# Designing a nanobody against hypoxanthine phosphoribosyltransferase

The target is hypoxanthine phosphoribosyltransferase from *Jiulongibacter sediminis*.

Target sequence: MITIKDKKFVSLIPKDVLESRIEILAQQLNKEFKGKNPLLIGILNGSFMFLSELSKHLDFQCEISFVKVKSYENMHSSGLVTELIGLTENIENRDVIIVEDIVDTGLTLNRILPDFDKKKPNSIKIVTMLFKESAFKGNYRPDFKAFVIDDVFVAGYGLDYNGYGRNLNQIVKVSD

Starting nanobody, numbered sequentially along its chain: EVQLVESGGGLVQAGGSLRLSCVASGITLGSRFLAWYRQPPGNERDWVATIDDDAIQYADSVKGRFTVSRDNAKNTLYLQMNSLEPEDTATYYCWDLLSNIWGQGTLVTVSS

Folding the sequences together gives this model.
Amino acid sequence: MITIKDKKFVSLIPKDVLESRIEILAQQLNKEFKGKNPLLIGILNGSFMFLSELSKHLDFQCEISFVKVKSYENMHSSGLVTELIGLTENIENRDVIIVEDIVDTGLTLNRILPDFDKKKPNSIKIVTMLFKESAFKGNYRPDFKAFVIDDVFVAGYGLDYNGYGRNLNQIVKVSD
Amino acid sequence: EVQLVESGGGLVQAGGSLRLSCVASGITLGSRFLAWYRQPPGNERDWVATIDDDAIQYADSVKGRFTVSRDNAKNTLYLQMNSLEPEDTATYYCWDLLSNIWGQGTLVTVSS
């Protein structure tokens, strides 16, 4: 039992299982991207811990960068200026790997990946730590995933509840 | 209703071998992420091994001695345990991540 703010959580994916599977996922990437010098792009904030652990096991030359798309949905309706951490690298003709903490509905990727496609990369692949397959209704299905989970609320390993819990070394789910 | 039932436990001498089975109903094991855990007497559950479509992973304490396999025709997950040691004495559980369902466990006792 772990308490995050006003809610109680129980372990879903313990540290050892989580990190063992991430190593296997990295070996799949090693096989796929050997010699291709890809650019890994983590989607902040949640992907930081997964990308960090994943990258320890990559054995190919690569670049690592991050983007943050905080108020992307609000740009159409409010006219408010929102802060974005944009991509500074030129991705034209590059192999790009998007690194997500979780893909649930897939709607976030629907909003950002068309802009990446317009920059004419050689390829875009999606790697996620968690995939809620039953909830997915997006246009961009993950190419690689560490775990398929049920449609439950989770936190830890970069994922938060109301800003907290990102630094837990495991995945936890909300308790009844 | 999802149900996992372990069997094959028992008493075995150190250095011996045992094969555990976990039969599933209400789900098809297929490509699911599955695990073996064990709970030594008076202790917490410890991870033993995982299996999915891509790979099988083992805890360091069992690597080289235990082998996980899956028979989809029988909807059954196996744990082959060789070179058993008294420290392997525990109740062994199978677990399915997607349903978050545990079996009731099967007791393995390794005598010296």

All structures and binding effects here are computed rather than measured, and they could be mistaken.

## CDR2 and the target helix

Round 1 tries D54→V in the nanobody's CDR2, and predicted binding improves. D54 forms a salt bridge with target R21 and a hydrogen bond to Q28. Valine gives up both and packs against R21, while binder Q57 gains a hydrogen bond to target S20. Burying a charge means stripping away water, so a nonpolar contact may be the better bargain here. This design becomes the baseline.

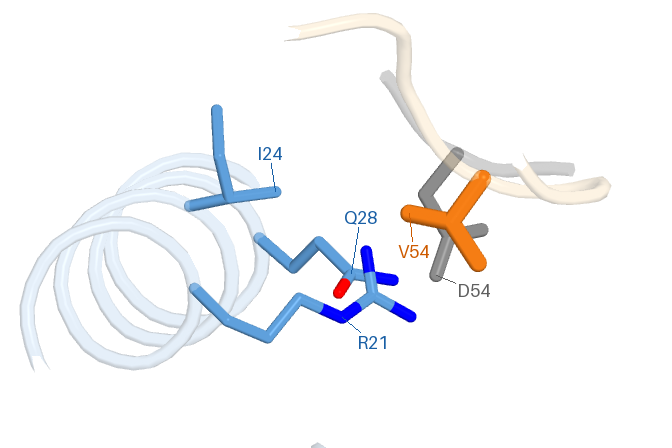
D54→V beside target R21, I24 and Q28, with the old side chain gray, the new one orange and target residues blue. Here and below, any dashes link polar atoms that lie close in one sampled model; a bond that most other predictions lack is treated as absent in the text.

Round 2 combines L34→Q/V54→D, which I'd call a predicted loss. Position 34, in CDR1, makes no lasting target contact with either side chain, and D54 restores the salt bridge to target R21. Undoing round 1 probably hurts, but the two mutations can't be separated here.

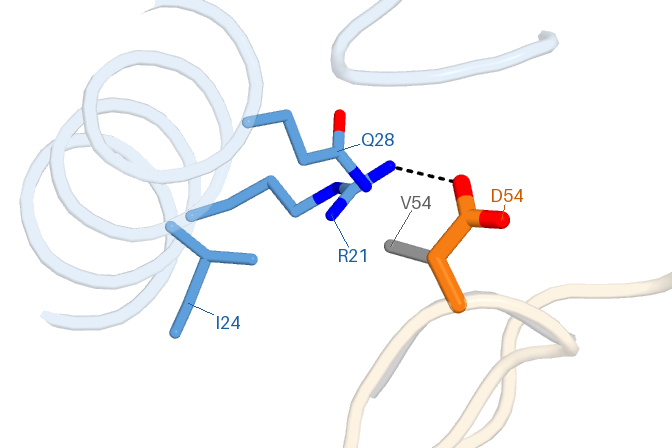
V54→D near target R21, I24 and Q28.

Round 3 pairs Q57→L in CDR2 with L97→I in CDR3, and the nanobody is predicted to bind more loosely. It also shifts pose. Q57's hydrogen bonds to target S20 and its packing on S20 and I24 give way to a leucine against D16. Where L97 touches target L12, I13, F147 and I149, isoleucine reaches only F147. Either change could be responsible.

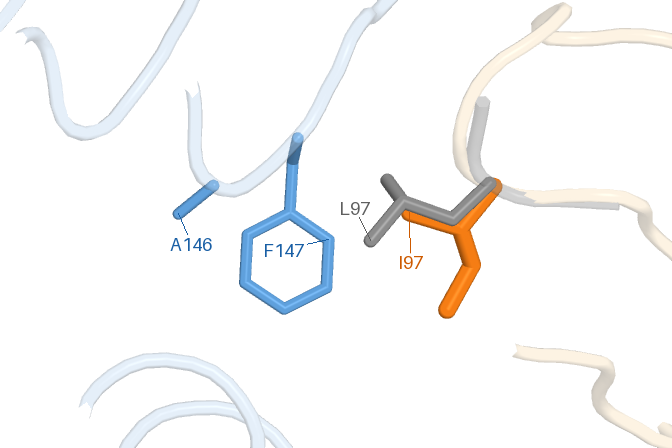
L97→I near target A146 and F147, with the old binder overlaid on the new pose.

## Around the CDR3 and CDR2 contacts

In round 4, the model says N100→D strengthens the interface. This CDR3 residue still rests on target L12 and now forms a salt bridge with K173, although binder Q57 loses one hydrogen bond to S20. Aspartate is nearly the same shape as asparagine, so it likely adds a charge pair without disturbing the fit. It joins V54 in the baseline.

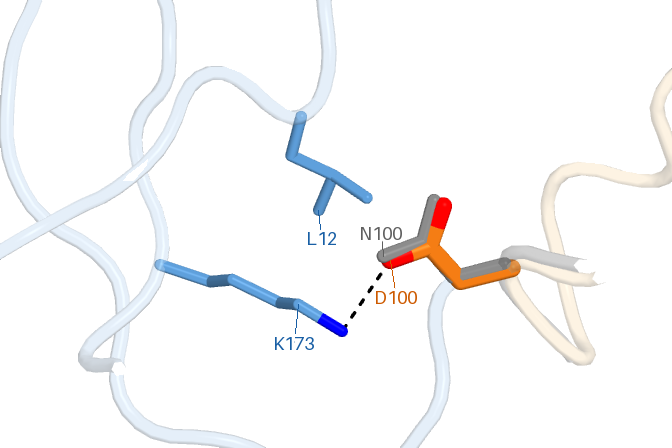
N100→D beside target L12 and K173.

With V54→L in round 5, predicted binding appears essentially unaffected. Valine contacts target R21 and Q28 in the current baseline, and the longer leucine also reaches I24. The extra reach brings no clear benefit, so valine stays.

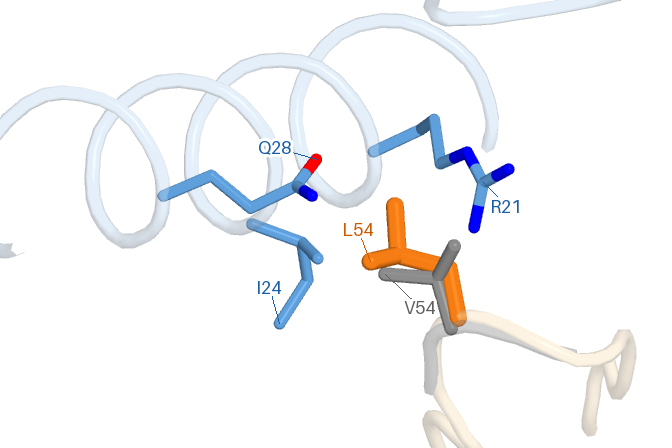
V54→L beside target R21, I24 and Q28.

Round 6 tries L98→M in CDR3, and modelled binding is preserved. Both side chains lie against target V148, I149 and D150, suggesting that this patch accepts either nonpolar residue of this size. The baseline keeps leucine.

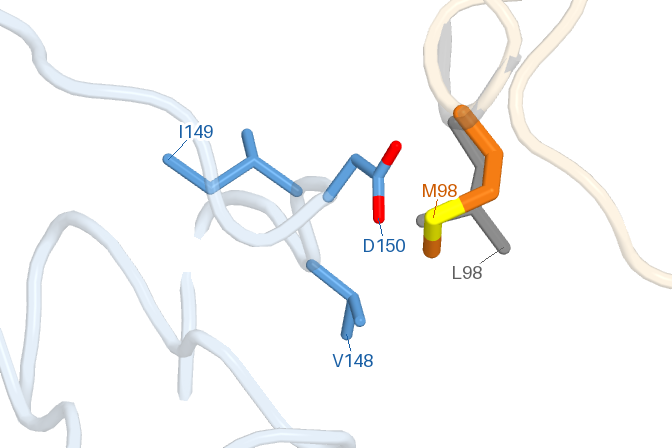
L98→M against target V148, I149 and D150.

Round 7 brings D53→G in CDR2, a heavy predicted loss. Neither residue holds a steady contact with the target. Nearby, binder V54 slips off target R21 and Q57 regains a hydrogen bond to S20, but these shifts hardly explain the size of the drop. Glycine's flexibility may unsettle the loop.

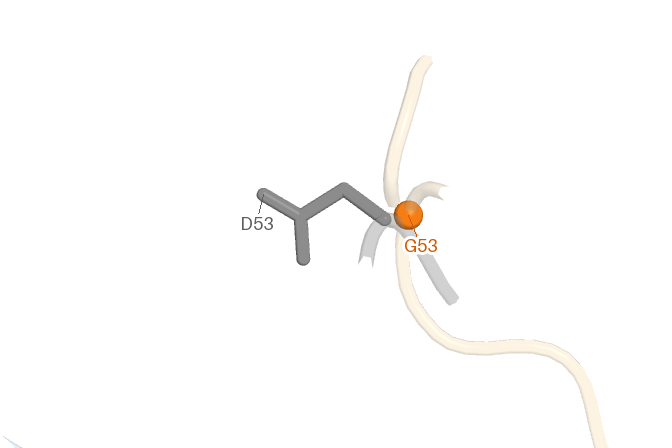
D53→G, with no target residue close enough to be drawn.

Round 8 tests L97→F/L98→H, and the nanobody is expected to bind far more loosely. The two leucines cover target L12, I13, F147, V148, I149 and D150; with the replacements, the model cannot place the nanobody reliably. Two rigid rings may fit this surface poorly, though neither can be blamed alone.

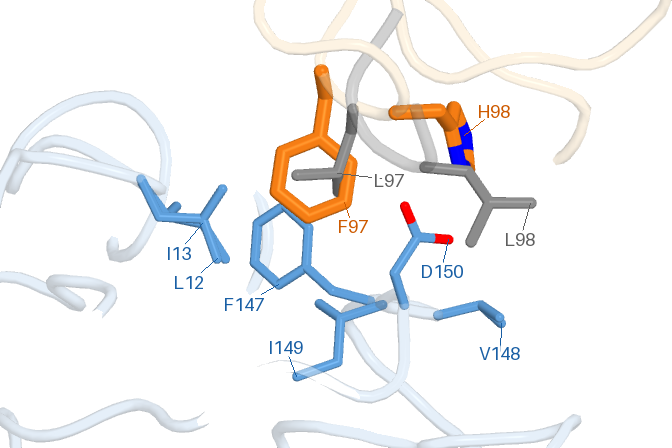
L97→F/L98→H with target L12, I13 and F147 through D150.

For round 9, the model says A55→Y weakens the interface. This CDR2 alanine sits against target I24. Tyrosine keeps that contact and extends to Q28, but binder V54 loses its contact with R21. The larger ring may be nudging the loop out of place.

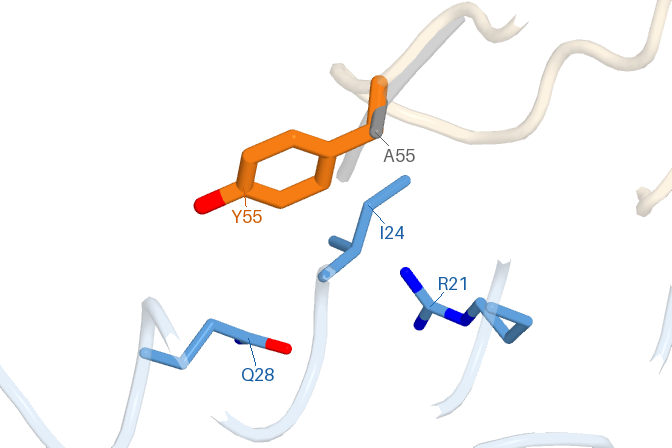
A55→Y near target R21, I24 and Q28.

With L98→R in round 10, predicted binding appears diminished. Arginine finds a salt bridge with target E133 and still touches V148, but abandons I149 and D150. Since methionine keeps all of leucine's contacts and is tolerated, covering this patch seems to matter more than the new charge pair.

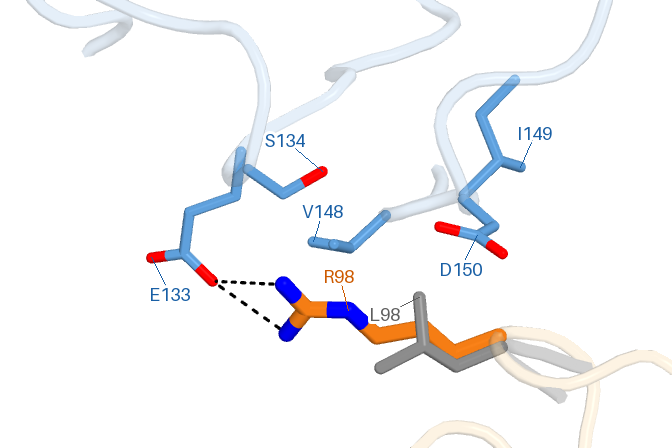
L98→R among target E133, S134, V148, I149 and D150.

## CDR1 and CDR3 around target F147

Round 11 tries F33→W in CDR1, and predicted binding is severely impaired. Both rings pack against target V17 and F147, and the only contact lost is between binder D100 and target L12. That is little to explain so large a drop, though tryptophan's bulk might strain the fit.

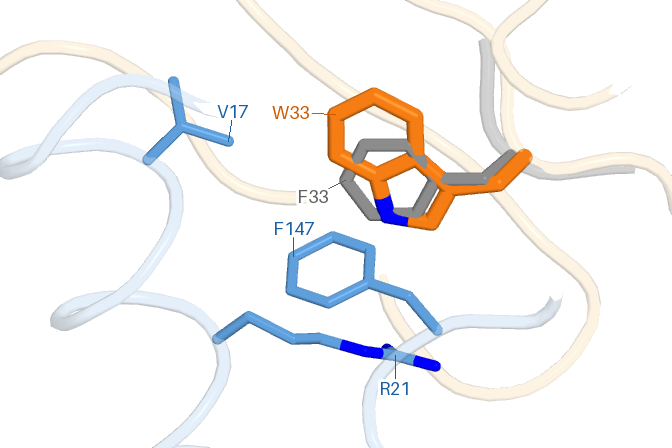
F33→W near target V17, R21 and F147.

Round 12 is L97→V, which I'd call a major predicted setback. Leucine nestles among target L12, I13, F147 and I149, whereas the valine variant has no dependable binding pose. Valine is shorter and branches closer to the backbone, so it may not reach into this hydrophobic cluster.

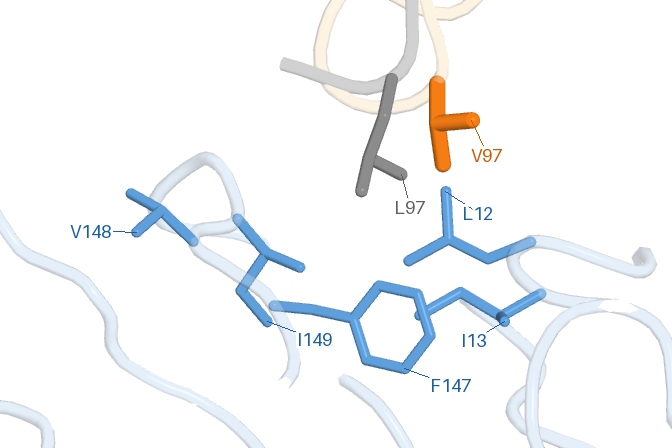
L97→V with target L12, I13, F147, V148 and I149.

Round 13 tests L97→I on its own, and modelled binding is much looser. Again, leucine's contacts give way to an uncertain placement. Isoleucine matches leucine in size but branches early like valine, which suggests that shape matters here. It may well have contributed to the loss in round 3.

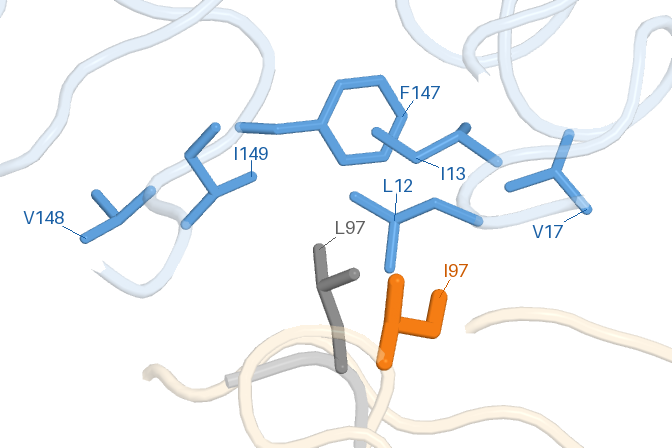
L97→I with target L12, I13, V17, F147, V148 and I149.

In round 14, the model says F33→G greatly weakens the interface. Glycine removes the ring that lies against target V17 and F147, and no reliable pose emerges. Taken with the tryptophan result, this suggests a space closely matched to phenylalanine.

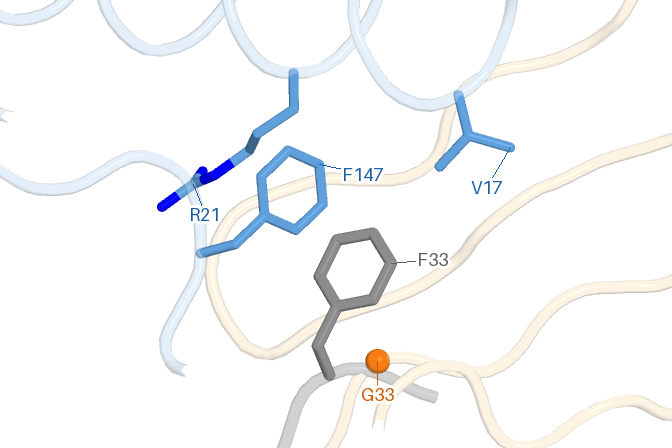
F33→G with target V17, R21 and F147.

## Position 50 and the helix face

With T50→Y/Q57→G in round 15, both in CDR2, predicted binding appears greatly enhanced. Threonine only grazes target V17. Tyrosine lies across V17, S20, R21 and I24, hydrogen bonding to the S20 side chain and the backbones of S20 and R21. Glycine gives up Q57's backbone hydrogen bond and packing, and just brushes S20. Binder A55 also takes over from V54 against R21.

Removing glutamine may make room for the ring, but the credit belongs to the pair. Both mutations enter the baseline.

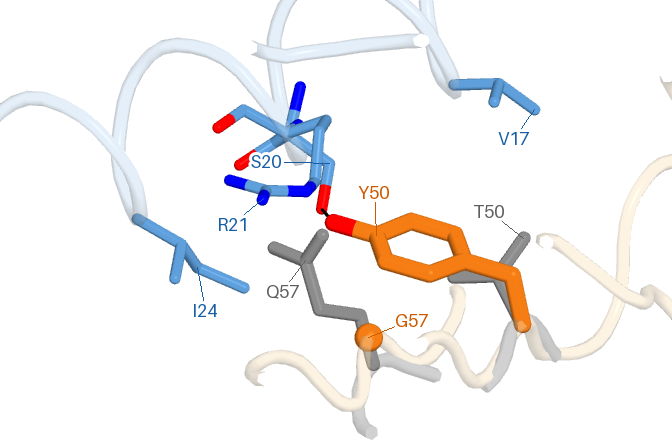
T50→Y/Q57→G along target V17, S20, R21 and I24.

Round 16 tries Y50→D, and predicted binding is impaired. Aspartate trades tyrosine's broad packing and hydrogen bonds for a salt bridge with target R21. Binder V54 picks up Q28, and A55 swaps its packing on R21 for a backbone hydrogen bond. These gains apparently cannot replace the ring, so Y50 stays.

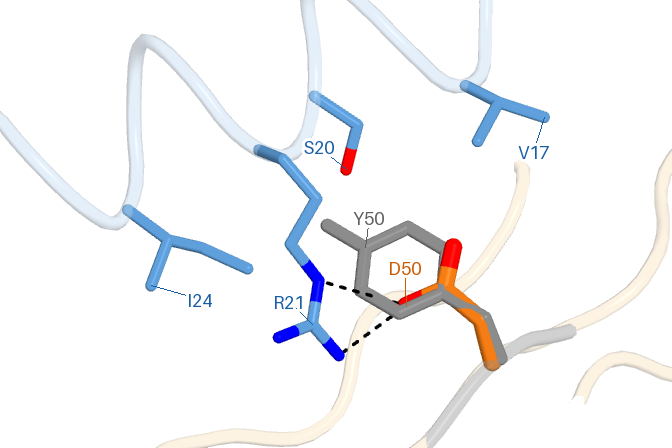
Y50→D along target V17, S20, R21 and I24.

## What this target wants

The best design comes from round 15 and carries T50→Y/D54→V/Q57→G/N100→D. It is predicted to bind far better than the starting nanobody, and its interface is modelled with confidence.

Final sequence: EVQLVESGGGLVQAGGSLRLSCVASGITLGSRFLAWYRQPPGNERDWVAYIDDVAIGYADSVKGRFTVSRDNAKNTLYLQMNSLEPEDTATYYCWDLLSDIWGQGTLVTVSS

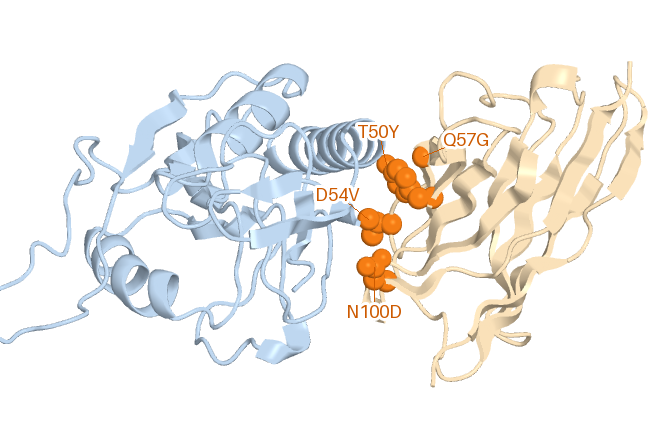
The final complex, with the target pale blue, the binder pale orange and side chains that differ from the start as orange spheres.

The predictions favor a closely fitted nonpolar center. The binder's L97 sits among target L12, I13, F147 and I149, and its F33 lies against V17, R21 and F147. Binder position 98 takes leucine or methionine over target V148 to D150. The nanobody's Y37, W47 and W95 add packing on target P14, the start of the helix and L12, respectively, though none was varied.

Along the target helix from V17 to I24, the predictions favor binder Y50 together with G57, a small residue at 55, and valine or leucine at 54. They also favor keeping D53, despite its lack of steady contacts.

Charge looks most useful when it costs no packing, as with binder D100 pairing with target K173. The untested binder D52 also keeps its salt bridge to target R21. The predictions argue against trading packing for salt bridges at binder positions 50, 54 or 98, against valine or isoleucine at 97, and against tryptophan or glycine at 33.